Refining a minibinder against adenosylcobinamide kinase

Target, a bacterial adenosylcobinamide kinase: MELIVVTGGVRSGKSRWAQNEALARGGDAVTVIATAEAVDEEMRDRIEAHRRDRPARWRTIEAPERAGGAILAAGTDTVVLDCVTVLAGIAIGRAGAKSEAAALAAMATEIDGILEARGARTGVLIVVTNEVGWSVHPPTALGRWYQDGLGIANQRLAAAADRVVLMVSGLETRLK

Starting binder, 63 residues: SYSEEALFIMAALKTMIRAFAEQNPSPEDKEMLREFIVFFLKQTGKEDLRDEVLKRLDKVYSQ

Predicted complex (target, then binder):
Amino acid sequence: MELIVVTGGVRSGKSRWAQNEALARGGDAVTVIATAEAVDEEMRDRIEAHRRDRPARWRTIEAPERAGGAILAAGTDTVVLDCVTVLAGIAIGRAGAKSEAAALAAMATEIDGILEARGARTGVLIVVTNEVGWSVHPPTALGRWYQDGLGIANQRLAAAADRVVLMVSGLETRLK
Amino acid sequence: SYSEEALFIMAALKTMIRAFAEQNPSPEDKEMLREFIVFFLKQTGKEDLRDEVLKRLDKVYSQ
């Protein structure tokens, strides 16, 4: 697949950029890999209401883990992974408070799967992530492990990408 | 009402809480997760979700 990474800070416009690119590349034939899933009925009802506001023909696969498998299972050539920020956060949850090595390994396993899926099929994969290390350092071990792990993940994705876009205040710049 | 991004982040945090609970966390581990949740909300610009998410955490681990 062609790999496009869009990154930025909070309220940078990166999610909107990814949606606009997906619309331009796939029209109605887009699959969104949502890295969060509803954990109760109330949350599912809220999430479903928001999906009705997307283009009606876009598909969604919920993949809080094993996002690479979800990319392979997508029935469209244009795929959006939304987002690595959340995927990394959930990987911290699965690793627990055991060690930095366990946390980093959980995140690395997810990135391995994404890059394998990118190599195993055709189409375009648009990956949304966040920049880290530009804000106040976290006071907690899990927060530091998260920042380090997401930073490493972002470097791996950017190195493999055909395009890397940085969003700052709604303005795009091409890093690669 | 919450924006689409806020609902997505809330779903993510509830998923994280559930995944962490499956690791049989100690009281110290639960406090570490609480602090990480506060950090994650700052990192994503969703600090307004804090009370609802922490209430969910307390419900899962206090019962």

The binder engages the site mainly through two helices. Helix 1 runs from target Arg54, His50 and Met43 past Val86 to the stretch around Gly93. Helix 2 lies against the loop holding target Pro138 and the helix bearing Leu142 and Tyr146.

All structures and outcomes here are model predictions, not experimental results. Each candidate is built on and compared with the baseline, the best design so far. Mutated residues always belong to the binder.

1. The first candidate has tryptophan in place of Phe39 and valine in place of Thr44, both in helix 2. Phe39 rests on target Pro138, Gly143, Tyr146 and Gln147, while Thr44 only grazes the target. Modeling suggests that the binder gains affinity, and both mutations are kept. Trp39 trades target Gln147 for Pro139, and Val44 stays peripheral. The broader ring may suit this proline-rich loop, though the mutations are not separated.

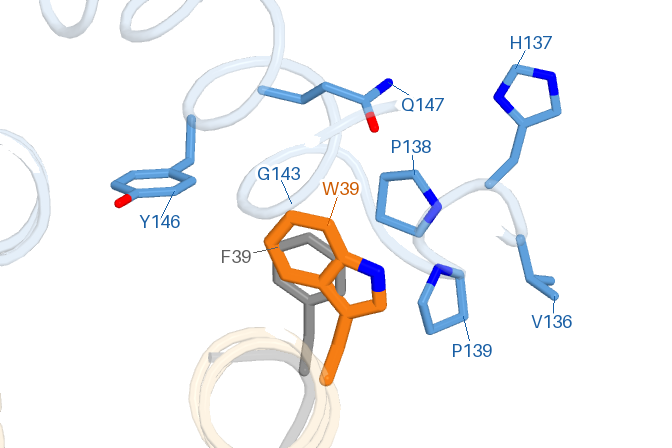
Tryptophan (orange) in place of Phe39 (gray), with target residues including Pro138, Pro139 and Tyr146 in blue. Here and below, any dashes link polar atoms that lie close in one sampled model; the discussion ignores those that don't recur across predictions.

2. Next come glycine in place of Ala11, which touches target Met43, and arginine in place of Met32, which meets target Thr140, Ala141 and Leu142. This candidate is predicted to fall far short of the baseline. No reliable bound arrangement emerges, so its contacts cannot be read. Glycine may loosen helix 1, or arginine may fit poorly on a largely nonpolar patch.

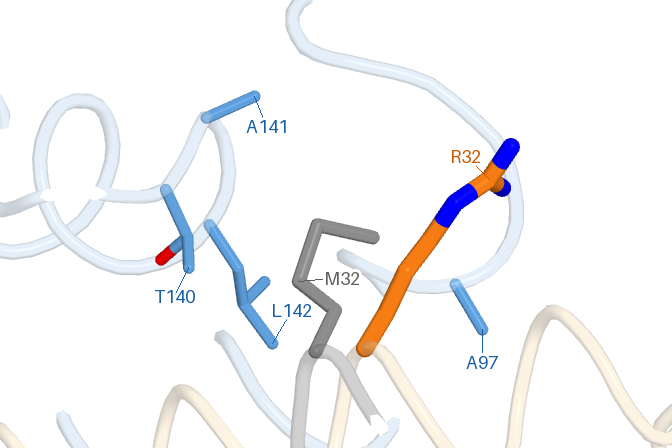
Arginine in place of Met32, with target Thr140, Ala141 and Leu142.

3. Phenylalanine goes in place of Gln43, a helix 2 residue that touches target Val132 and hydrogen-bonds to Ser135. The computed result is a more stable complex, which becomes the baseline. Phe43 settles against target Thr85, Asn130, Tyr146 and Leu150. Burying a ring in this pocket apparently outweighs the lost hydrogen bond.

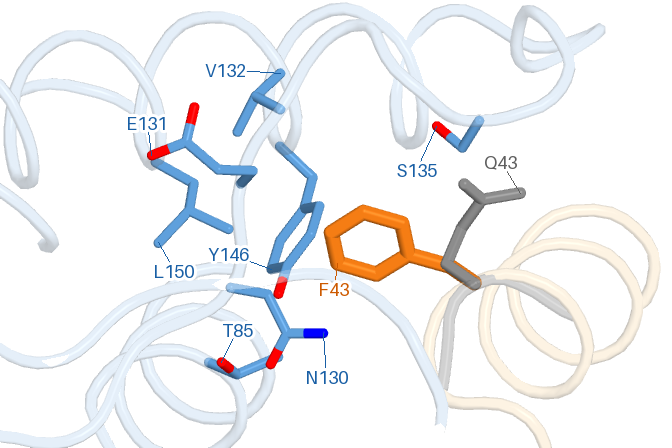
Phenylalanine in place of Gln43, with target Thr85, Asn130, Tyr146 and Leu150.

4. This candidate has aspartate in place of Ala12, which sits on target Val86, and glycine in place of Asp29, which meets target Ala97. Predicted affinity drops sharply. Asp12 hydrogen-bonds to target Thr35 and the Ala36 backbone but also presses against Val86 and Ile90, while Gly29 makes no lasting contact. Burying a charge beside nonpolar side chains could be costly, as could glycine in a helix.

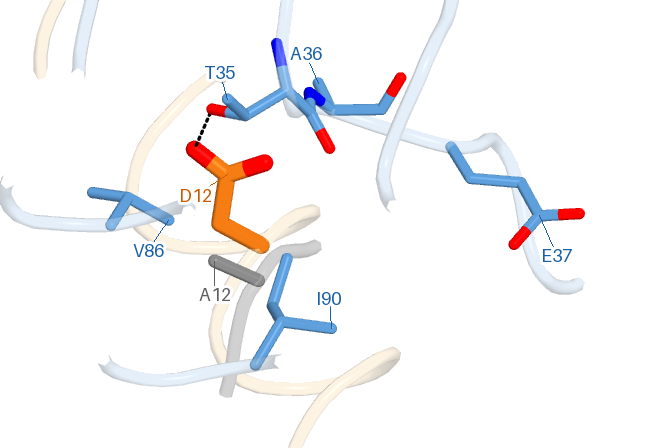
Aspartate in place of Ala12, with target Thr35, Ala36, Val86 and Ile90.

5. Histidine goes in place of Phe36, which lies on target Leu142, Gly143 and Tyr146. The mutation is expected to leave binding about as it is, and the baseline stands. His36 still meets Leu142 and Tyr146 and hydrogen-bonds to the Gly143 backbone, perhaps compensating for its smaller, more polar ring.

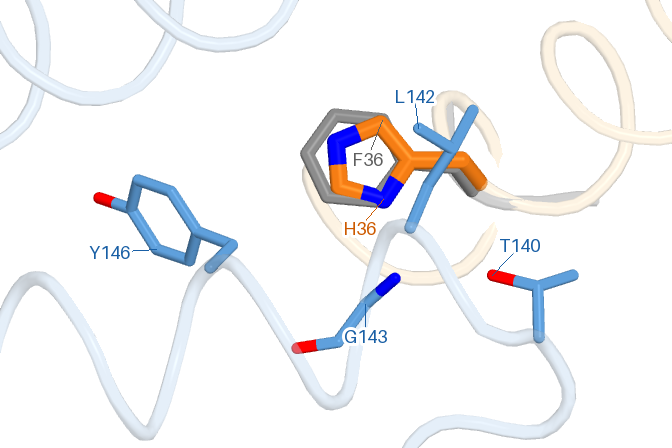
Histidine in place of Phe36, with target Leu142, Gly143 and Tyr146.

6. Here the binder carries lysine in place of Glu4, arginine in place of Lys14 and alanine in place of Gly45. Glu4 forms a salt bridge with target Arg54, Lys14 lies along target Val39 and Met43, and Gly45 skims target Val10 and Arg11. With these installed, the model predicts an inferior binder. Lys4 now faces the like charge of Arg54, a plausible but unisolated cause. Arg14 pairs with target Asp40 but leaves Met43, and Ala45 touches Val10.

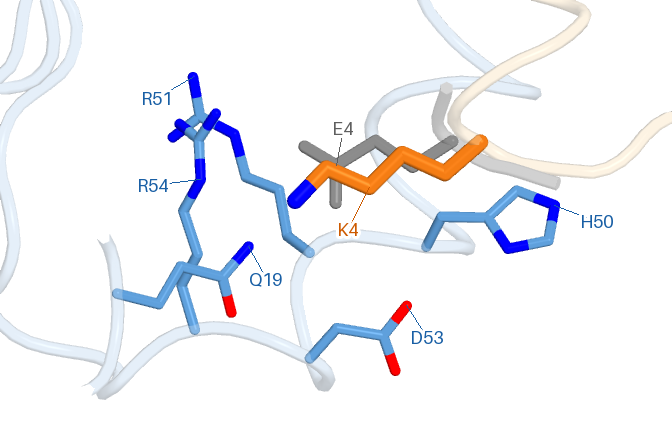
Lysine in place of Glu4, with target His50, Asp53 and Arg54.

7. Now come isoleucine in place of Leu7, threonine in place of Met16 and leucine in place of Phe43. The old residues contact, respectively, target Arg46, Ile47 and His50; Gly89; and the pocket by Tyr146. Modeling suggests a loss of affinity. Ile7 keeps the same partners, Thr16 hardly reaches the target, and Leu43 meets Val132 and Tyr146 but gives up Thr85, Asn130 and Leu150. Shorter side chains at 16 and 43 probably leave gaps.

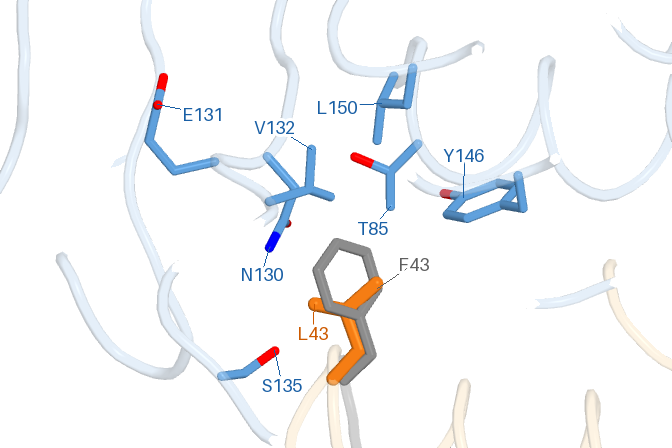
Leucine in place of Phe43, with target Thr85, Val132, Tyr146 and Leu150.

8. Histidine goes in place of Phe20, which covers target Gly93, Gly96, Ala97 and Leu142 from late in helix 1. This binder is predicted to underperform the baseline. His20 retains only its packing with Gly93, and binder Asp29 and Met32 also lose contacts. A larger, nonpolar ring seems needed to span this patch.

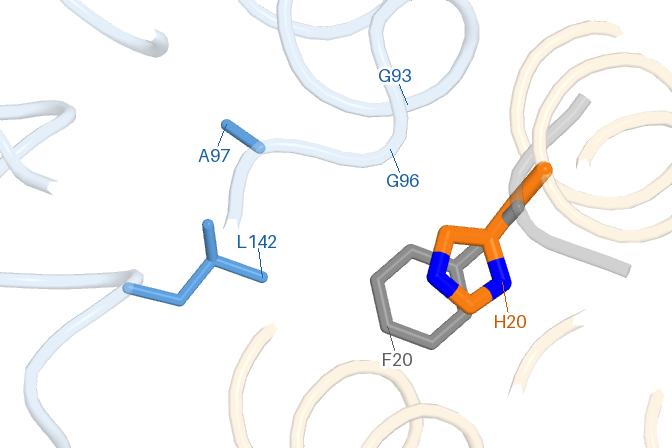
Histidine in place of Phe20, with target Gly93, Gly96, Ala97 and Leu142.

9. The next mutation is proline in place of Lys14, the mid-helix residue against target Val39 and Met43. In the model, it strongly destabilizes the complex. Pro14 keeps Val39 but loses Met43. Proline cannot donate a backbone hydrogen bond, so it probably disrupts helix 1 as well.

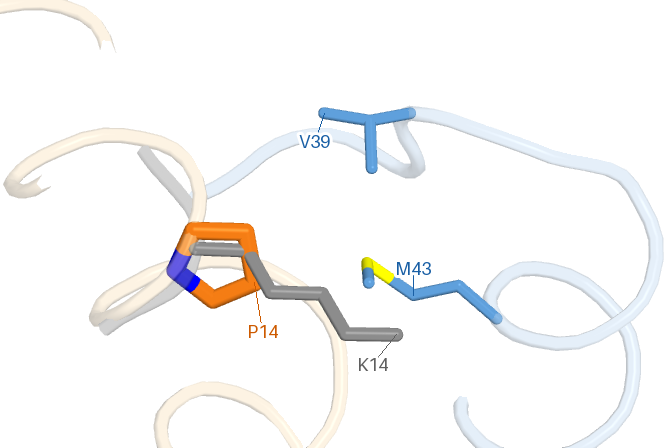
Proline in place of Lys14, with target Val39 and Met43.

10. This candidate combines lysine in place of Glu4, glycine in place of Leu7 and glutamine in place of Ile9. Glu4 pairs with target Arg54, Leu7 nestles among target Arg46, Ile47 and His50, and Ile9 brushes target Val86. Computed affinity is much worse. None of the new residues makes firm contact, and binder Phe20 slips off target Gly96 and Ala97. Losing both the salt bridge and the leucine probably unseats helix 1.

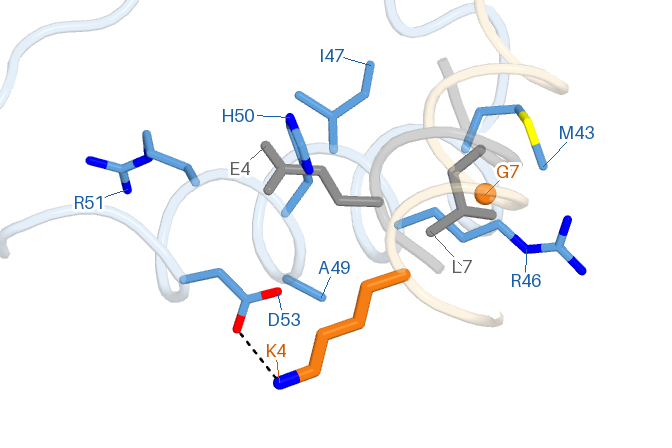
Lysine in place of Glu4 and glycine in place of Leu7, with target Arg46, Ile47 and His50.

11. The mutations are tyrosine in place of Phe8, leucine in place of Met10 and tyrosine in place of Arg56. Phe8 touches target Ala34, Met10 touches target Met43, and Arg56, in helix 3, has no stable partner on the target. The combination is expected to improve binding, and all of it is carried forward. Tyr8 extends its packing to target Ala36, Ile47 and Glu62 and hydrogen-bonds to Arg51 and Glu62. Leu10 stays on Met43 and Tyr56 remains unengaged. The added hydroxyl at position 8 is the likeliest contributor, though it is not tested alone.

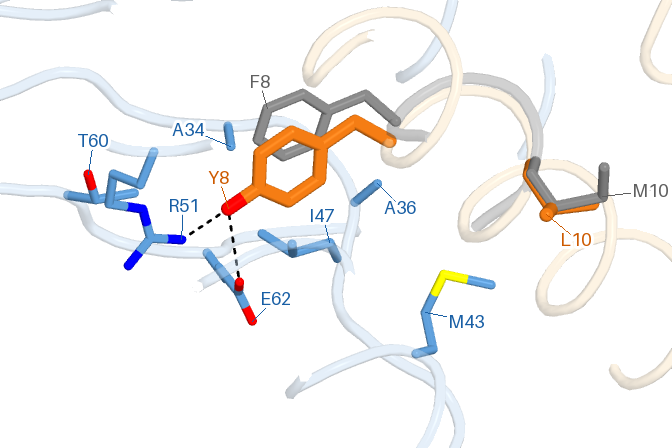
Tyrosine in place of Phe8 and leucine in place of Met10, with target Met43, Arg51 and Glu62.

12. Valine goes in place of Ile9, at the edge of target Val86, and glycine in place of Ala19, which rests on target Arg94. The result is predicted to be a roughly equivalent binder, so neither is adopted. Val9 stays marginal, and Gly19 leaves Arg94 and merely skims Gly93. The methyl group at 19 appears to contribute little.

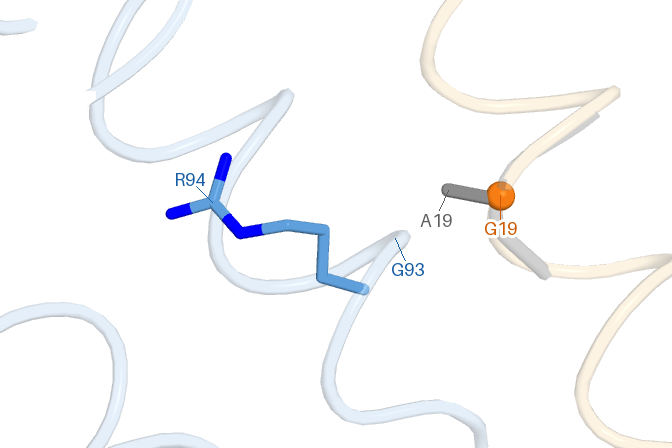
Glycine in place of Ala19, with target Gly93 and Arg94.

13. Both mutations here fall in loops: tryptophan in place of Tyr2, which brushes target Arg46 and His50, and glutamate in place of Gly45, near target Val10 and Arg11. Modeling suggests that affinity holds about level, and the baseline is retained. Trp2 leans on Arg46, and Glu45 touches Val10 and forms a salt bridge with Arg11. Binder Glu52, however, loses its bridge to Arg46, which may cancel any gain.

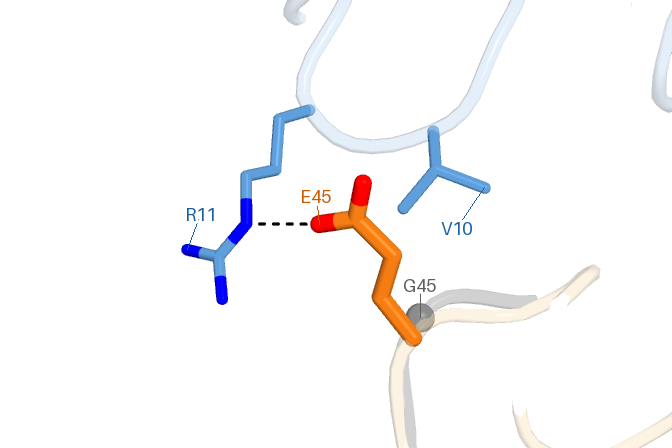
Glutamate in place of Gly45, with target Val10 and Arg11.

14. This candidate has glycine in place of Ala19, beside target Arg94, and phenylalanine in place of Trp39. In the baseline, Trp39 hydrogen-bonds to the target Val136 backbone and lies on Pro138, Pro139, Tyr146 and Gln147. The candidate is predicted to bind less well. Gly19 again leaves Arg94, while Phe39 stays in the site but loses the hydrogen bond and Pro139. Since Gly19 is tolerated in candidate 12, losing tryptophan is the likelier cause.

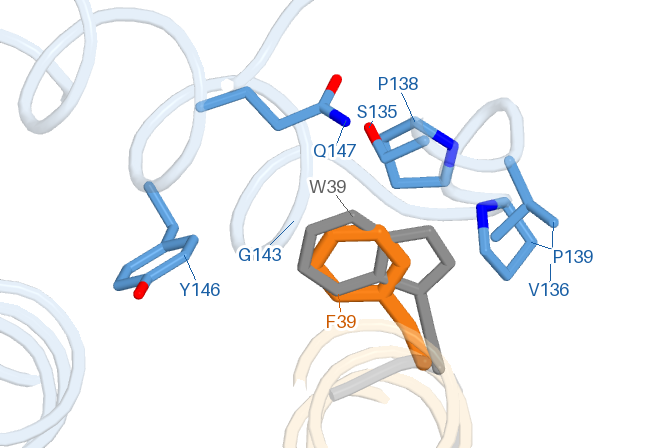
Phenylalanine in place of Trp39, with target Val136, Pro138 and Pro139.

15. Next are leucine in place of Lys14, against target Val39 and Met43, and serine in place of Phe40, against target Tyr146. The modeled complex is much less stable. Leu14 reaches only Val39, and Ser40 holds no contact. Removing a ring from the aromatic cluster on helix 2 plausibly leaves a cavity, although the mutation at 14 may share the cost.

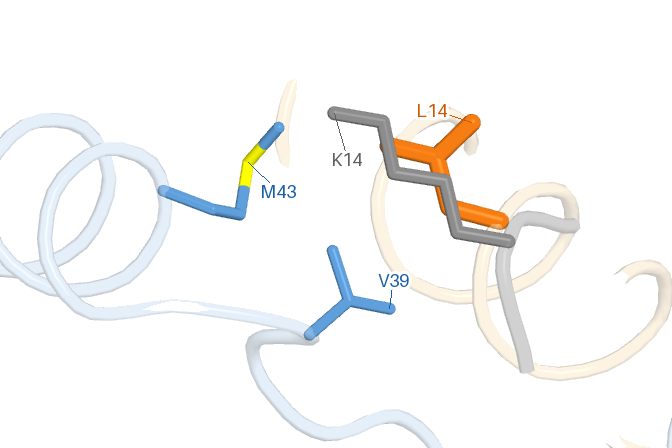
Leucine in place of Lys14, with target Val39 and Met43.

16. Leucine goes in place of Ala11, next to target Met43, with phenylalanine in place of Trp39 at the target's Val136 to Pro139 loop. Predicted affinity worsens. Phe39 again lacks the hydrogen bond and Pro139. Leu11 adds target Glu37, Ala38 and Ile47, but binder Tyr8 loses its hydrogen bond to Glu62. Leucine may crowd this spot, though Phe39 alone could explain the result.

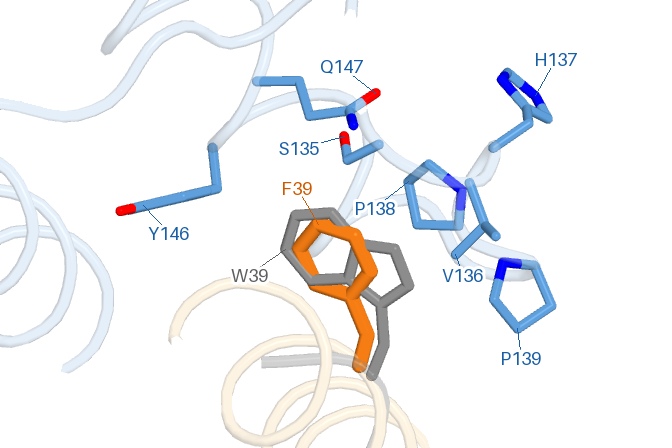
Phenylalanine in place of Trp39, with target Val136, Pro139 and Tyr146.

The best design overall is candidate 11, carrying Tyr8, Leu10, Trp39, Phe43, Val44 and Tyr56. It is predicted to bind far better than the starting design, with a confidently modeled interface.

Final binder: SYSEEALYILAALKTMIRAFAEQNPSPEDKEMLREFIVWFLKFVGKEDLRDEVLKYLDKVYSQ

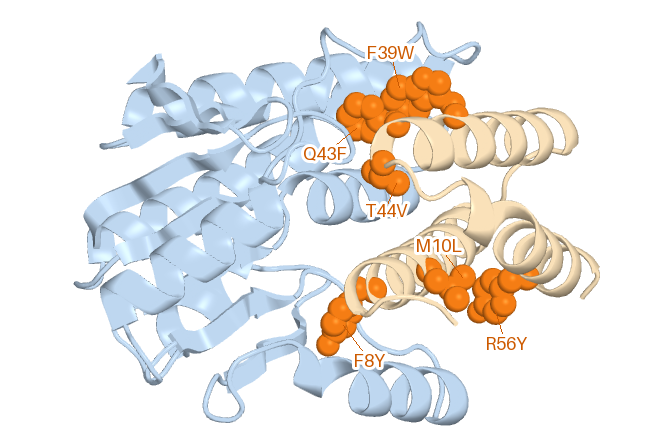
The final complex, with the target pale blue, the binder pale orange and side chains that differ from the start as orange spheres.

The predictions favor aromatic side chains on binder helix 2, gathered around target Tyr146. Phenylalanine at 43, the only gain shown by a lone mutation, fills the pocket by Leu150. Tryptophan at 39 covers the proline loop and bonds to its backbone. Position 40 appears to need its ring, while 36 accepts phenylalanine or histidine.

On helix 1, they favor phenylalanine at 20 and, with less certainty because the mutations come in groups, tyrosine at 8 toward target Arg51 and Glu62, glutamate at 4 opposite Arg54, a bulky aliphatic residue at 7 and alanines at 11 and 12. Lysine remains the choice at 14, where every replacement tried loses target Met43. Binder positions 2, 9, 19 and 45 look more permissive. The predictions argue against proline within helix 1, charges on nonpolar patches, a positive charge facing Arg54, and shrinking the large side chains that carry the interface.